Interviewer: The target is an EthD domain-containing protein from Bacillales.

Target sequence: MAKLMVMYERPTNIDDFEKYYQEVHLPMVQEVPNLKNACINRVIQTQNSSEPIYLIAELEFENMEVLQNALSSTGGQKLQNDVVNLVKLLPKPPIVCITE

Starting minibinder: SRLARKLRRIVRLAEEVGPKALYVYALQLMLVAPEEFLELAEAEKRGDPRAEEIAERIAEKLLKWYSPEELERMIERIIRELREEIERLRRQ

This is the structural model for those sequences.
Amino acid sequence: MAKLMVMYERPTNIDDFEKYYQEVHLPMVQEVPNLKNACINRVIQTQNSSEPIYLIAELEFENMEVLQNALSSTGGQKLQNDVVNLVKLLPKPPIVCITE
Amino acid sequence: SRLARKLRRIVRLAEEVGPKALYVYALQLMLVAPEEFLELAEAEKRGDPRAEEIAERIAEKLLKWYSPEELERMIERIIRELREEIERLRRQ
């Protein structure tokens, strides 16, 4: 199992971020090949940090090879390229992690 | 610039690991300049002399979001991880 974890800090304008994220960004996830599961977690509380996390996206793939193929695919590139638009609504770029 | 040269090194090392390595090892940096990283990768493959100019544009975009100190740490980690992967592949 391999997960791409994307952590977003609190947006500069929450309503603008949520509108763009739900109407534009999230639909692009459907074009990512071989996605096993996708989970969106809106964060209630962040402890021991001066920068509160607002939203955590989890994209699950069967293994690292499937993840790499998905990220390099046309659908994966489209999703990744759209992050440039999300960053305009955020104080910082999201943090990305790859987990088991 | 020194930053641009290090970005070119990342792309060259990633090519040695495999065609998809940028999407794993450099993803955090690619988030703010995704098309430019792919352009740089293509330029490095062809020996295009414009690779330095492309890398300078990437560096400029990165500096809008990260301090020089943050970028240095991120780049050194990426280079180290790519070198470790190349070593692992050579031992097989």

Designer: All structures and binding effects here are computed predictions, not experimental findings.

Interviewer: With the starting binder as the reference, what do Y23R, Q28H and L31Y do?

Designer: Predicted binding is much weaker, and the variant has no reliable placement. All three edits fall in binder helix 2. In the reference, Y23 hydrogen-bonds to target Q77, Q28 to the backbone of target P94 and V96, and L31 rests on target V83, P94 and V96. Any of these could be disrupted.

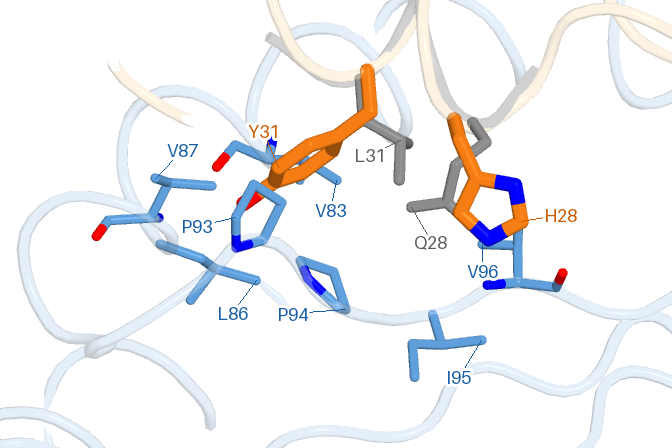
L31Y and Q28H, overlaid on the reference pose near target V83, P94 and V96, with old side chains gray, new ones orange and target residues blue. Each close-up shows one of several predicted models, with close polar atoms joined by dashes; the text follows the consensus of the predictions, so the two can differ.

Interviewer: What about Q28D, M30G and V32I?

Designer: That variant ranks far worse, with its position uncertain. Binder M30 only grazes target Q80, and V32 sits against target P93. Aspartate at 28 cannot donate hydrogen bonds as glutamine can, and glycine may loosen the helix.

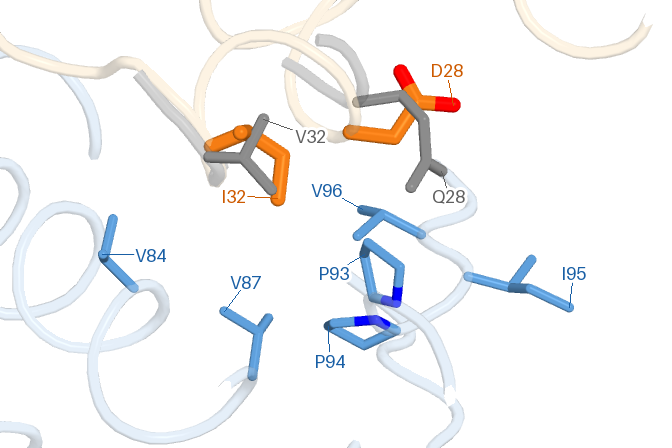
V32I and Q28D near target P93, P94 and V96.

Interviewer: And K20E, L27F and Q28Y?

Designer: They are predicted to diminish binding sharply, leaving no dependable model. Binder K20, which hydrogen-bonds to target N69, has its charge reversed. Two bulky rings also arrive near target V96, where crowding is plausible.

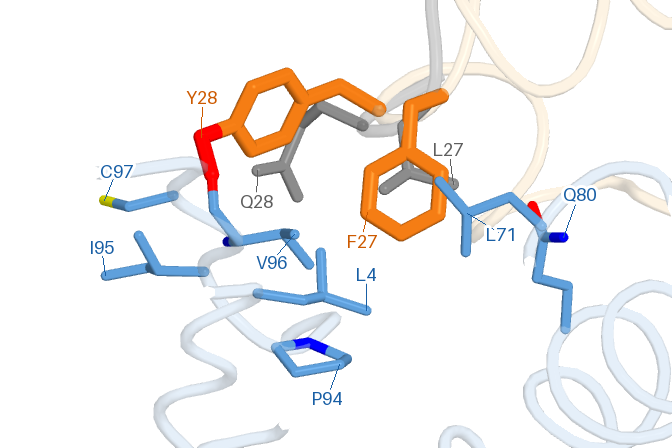
Q28Y and L27F near target L4, Q80 and V96.

Interviewer: How do L31Y, P34S and W65L fare?

Designer: They make a much poorer predicted binder, with no clear docking. In the reference, P34 in helix 3 touches target N81 and V84, while W65 in helix 4 covers target V87, K92 and P93. Leucine offers less surface than tryptophan, but the three effects cannot be separated.

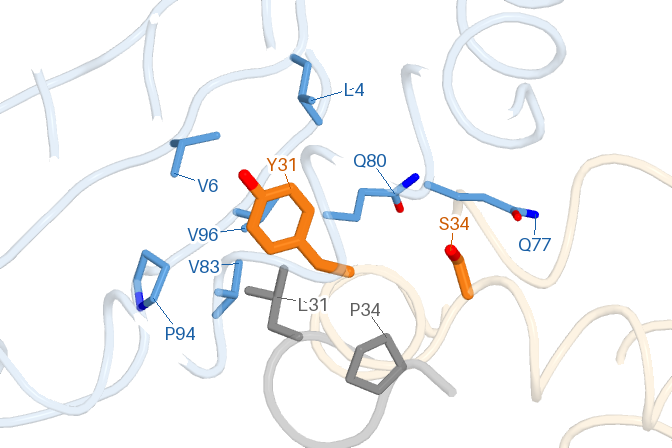
L31Y and P34S near target Q80, V83 and P94.

Interviewer: What happens with V24F, L27N and P34F?

Designer: Predicted binding is stronger, and this becomes the reference. Binder F24 keeps valine's contacts with target M64 and Q68 and reaches L67 and I98, apparently filling a hydrophobic patch. N27 trades packing on target L4, Q80 and V96 for a hydrogen bond to Q80. F34 lies along target Q77, Q80 and N81. Meanwhile, binder E35 gains a hydrogen bond to target N81, and binder L31 gains target Q80 but loses V96. The credit belongs to the set.

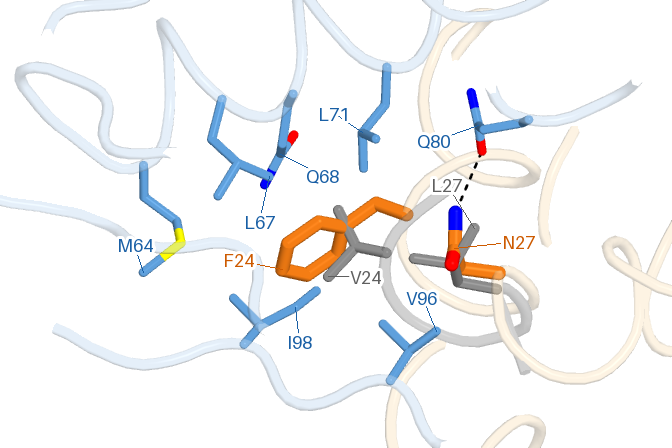
V24F and L27N near target M64, L67, Q80 and I98.

Interviewer: From there, what do E35Q, L38I and Y66L do?

Designer: The variant ranks far worse and cannot be placed with confidence. Binder E35 may need its charge to hold target N81 well, and loop residue Y66 gives up the ring that meets target P93. Binder L38 has only a glancing contact with target Q77.

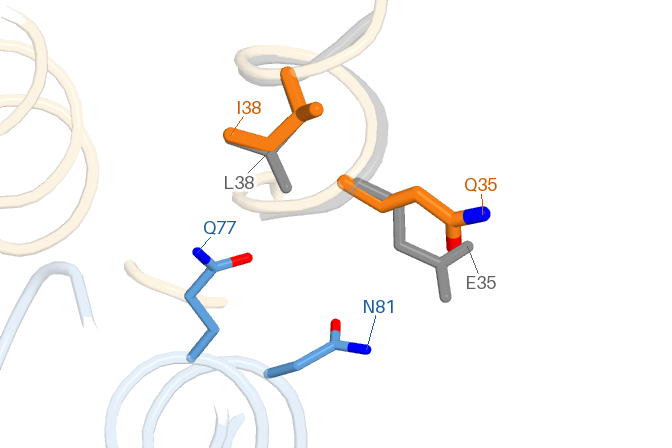
E35Q and L38I, overlaid on the reference pose near target Q77 and N81.

Interviewer: And K20S, Y23H and E35M?

Designer: Predicted binding is far weaker, with no trustworthy pose. In the reference, these binder residues hydrogen-bond to target N69, Q77 and N81, respectively. Serine and histidine may fall short, and methionine is a poor hydrogen-bond partner.

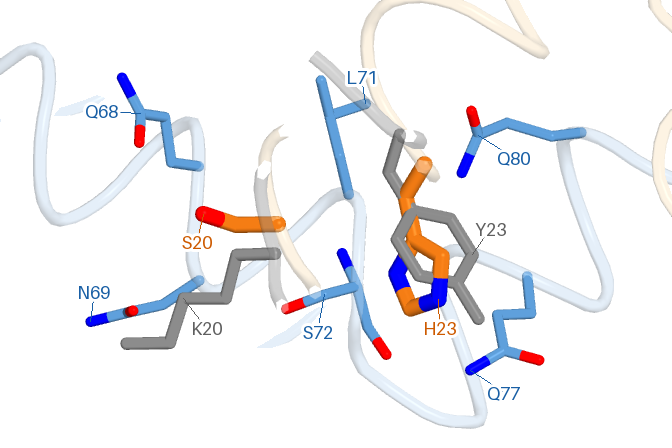
Y23H and K20S, overlaid on the reference pose near target N69, S72 and Q77.

Interviewer: What comes of Q28L, L31M and E35L?

Designer: A much poorer predicted binder, whose orientation is unresolved. Leucine side chains cannot make the hydrogen bonds that binder Q28 forms with the target backbone and E35 with target N81, which may explain the drop.

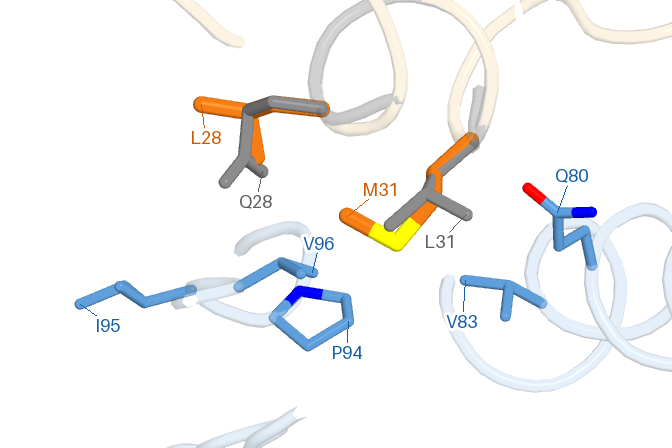
L31M and Q28L near target V83, P94 and V96.

Interviewer: How about K20Y, Q28H and F34M?

Designer: These are predicted to diminish binding greatly, and no convincing complex emerges. The binder loses a flexible positive charge beside target N69 and a ring along Q80. Histidine at 28 can hydrogen-bond, but perhaps not with glutamine's geometry.

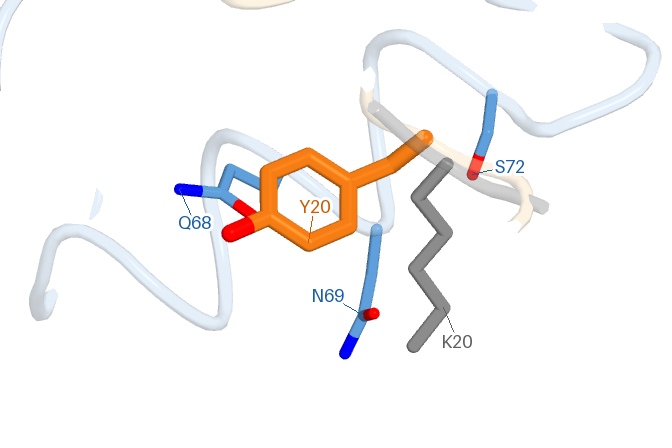
K20Y, overlaid on the reference pose near target Q68, N69 and S72.

Interviewer: What do F24H and L31Y do together?

Designer: They rank far worse, with the binder's location in doubt. Histidine brings polarity to the patch around target L67 and I98, and tyrosine may be too large beside target V83. Every variant with L31Y so far fares badly, though each carries other edits.

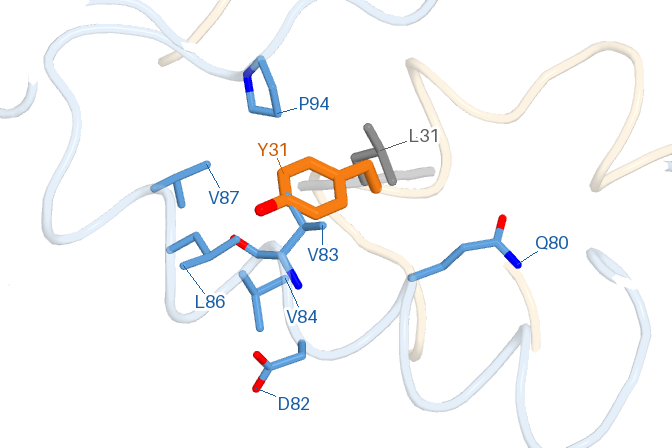
L31Y, overlaid on the reference pose near target Q80, V83 and P94.

Interviewer: And K20R with N27T?

Designer: The pair is predicted to boost binding and is carried forward as the reference. Binder R20 keeps lysine's hydrogen bond to target N69 and contact with S72, adding a salt bridge to E65 and packing on Q68 and N69. T27 drops the hydrogen bond to target Q80 and just brushes the surface, while binder L31 regains target V96. Arginine's long, charged side chain is a plausible cause, but no variant isolates it.

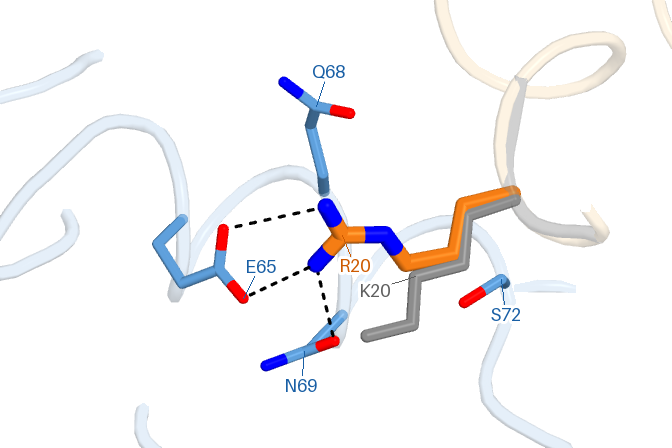
K20R near target E65, Q68, N69 and S72.

Interviewer: What follows from R20Q, Q28N and F34L?

Designer: Predicted binding is much weaker. Binder Q20 still hydrogen-bonds to target N69, but the salt bridge to E65 is gone. The shorter N28 reaches the backbone of target V96 but not P94, and L34 misses target Q80. Binder F24 also loses target L67.

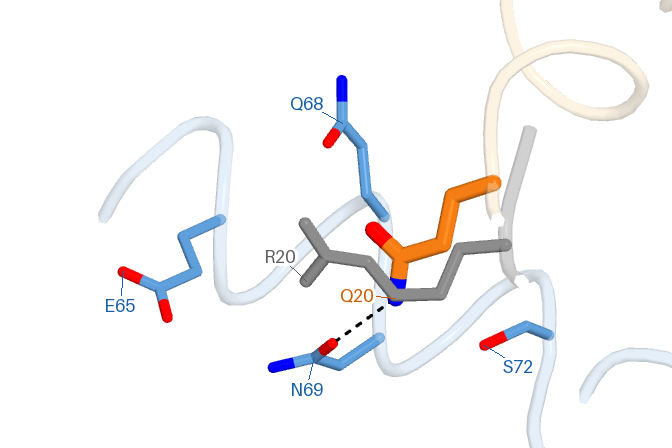
R20Q near target E65, Q68, N69 and S72.

Interviewer: How do F34H and W65D compare?

Designer: Far worse in the ranking, without a credible placement. Both replace hydrophobic rings with more polar groups. Aspartate at binder position 65 seems ill suited to target V87 and P93, even with K92 nearby.

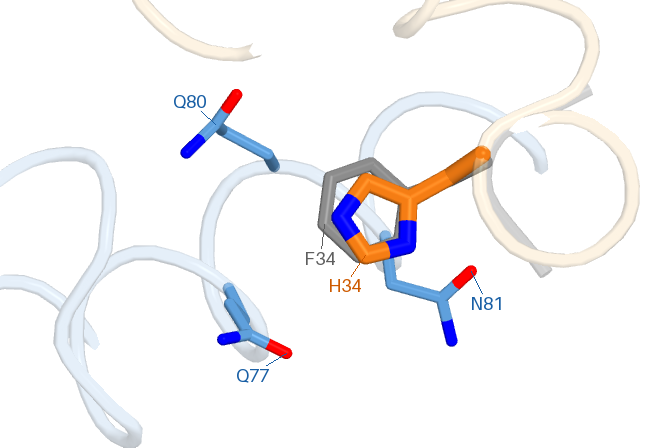
F34H near target Q77, Q80 and N81.

Interviewer: And Y23G with F34V?

Designer: That is a much poorer predicted binder. G23 scarcely meets target L71, losing tyrosine's packing on S72 and hydrogen bond to Q77. V34 keeps target Q80 and N81 but not Q77. Binder L38 picks up target Q77, apparently too little to replace two rings, and binder R20 loses target S72.

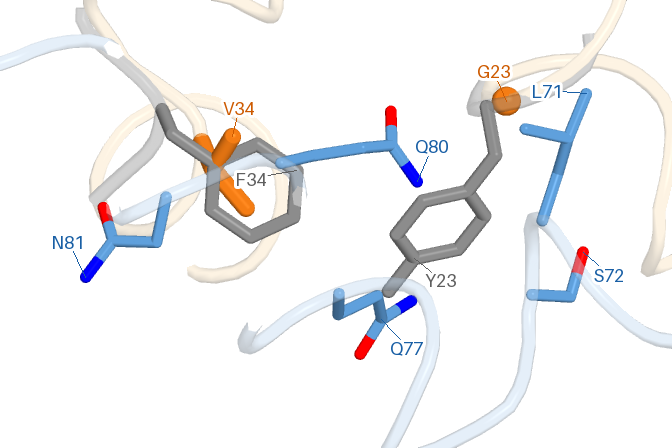
F34V and Y23G near target L71, S72, Q77 and N81.

Interviewer: What about R20L and L31I?

Designer: They are predicted to diminish binding substantially. Binder L20 touches only target Q68, forfeiting the salt bridge and hydrogen bond. I31 keeps target V83 but exchanges Q80 and V96 for P94, so branching may matter even at equal size. Binder F24 also slips off target L67.

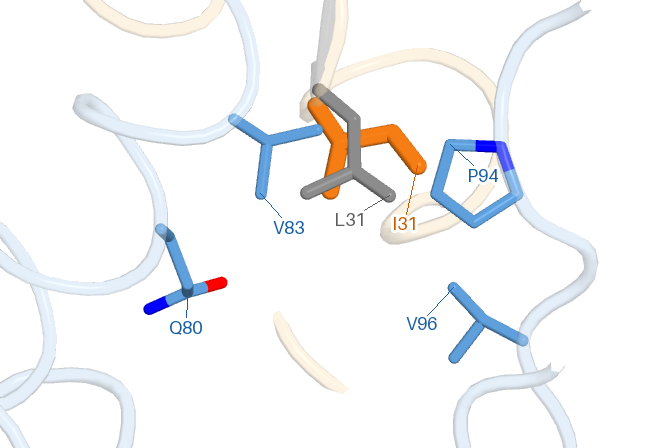
L31I near target Q80, V83, P94 and V96.

Interviewer: And F24S with F34M?

Designer: The variant ranks far worse. Binder S24 hydrogen-bonds to target Q68 but abandons M64, L67 and I98. M34 keeps phenylalanine's partners, so its contacts explain little. Elsewhere, binder R20 swaps its salt bridge for a hydrogen bond to target S72, and Y23 and L31 lose some packing while Q28 gains some. The new hydrogen bonds seem not to repay these losses.

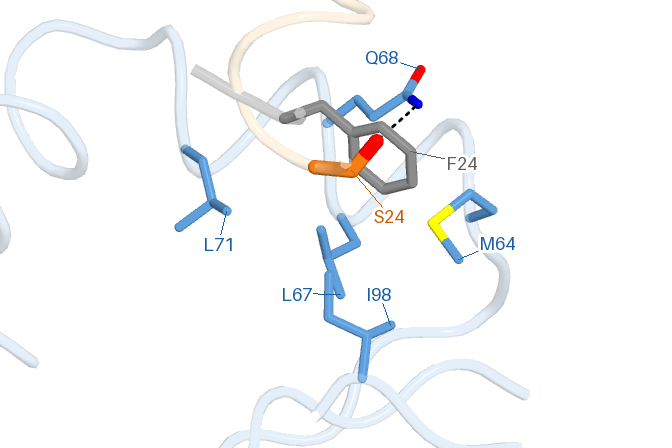
F24S near target M64, L67, Q68 and I98.

Interviewer: Which design is best overall?

Designer: The one carrying K20R, V24F, L27T and P34F. It ranks far better than the start, and its modelled interface is confident.

Final sequence: SRLARKLRRIVRLAEEVGPRALYFYATQLMLVAFEEFLELAEAEKRGDPRAEEIAERIAEKLLKWYSPEELERMIERIIRELREEIERLRRQ

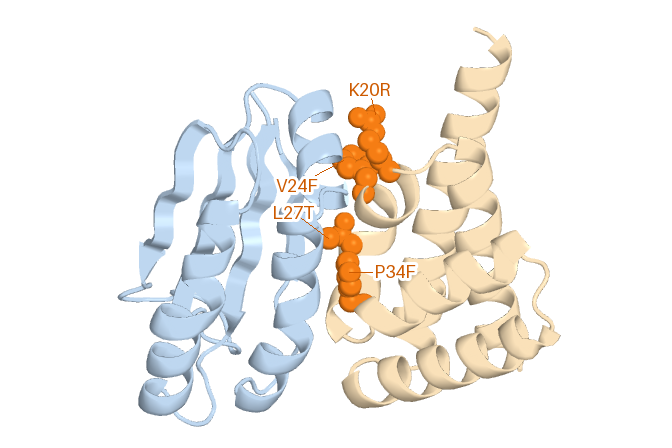
The final complex, with the target pale blue, the binder pale orange and side chains that differ from the start as orange spheres.

Interviewer: What does this target want from a binder?

Designer: On binder helix 2, the predictions favor arginine at 20 for target E65 and N69, tyrosine at 23 for L71, S72 and Q77, and phenylalanine at 24 for M64, L67 and I98. They favor glutamine at 28 to reach the backbone of both target P94 and V96, and leucine at 31 against V83. Position 27 can be small and make little contact.

Beyond that helix, they favor binder F34 and E35 around target N81, and binder W65 and Y66 joining V32 around target P93.

They disfavor removing the positive charge at binder position 20, replacing Q28 or L31, and making the interface's aromatic side chains smaller or more polar. Since every variant combines edits, these preferences are inferred from groups of changes.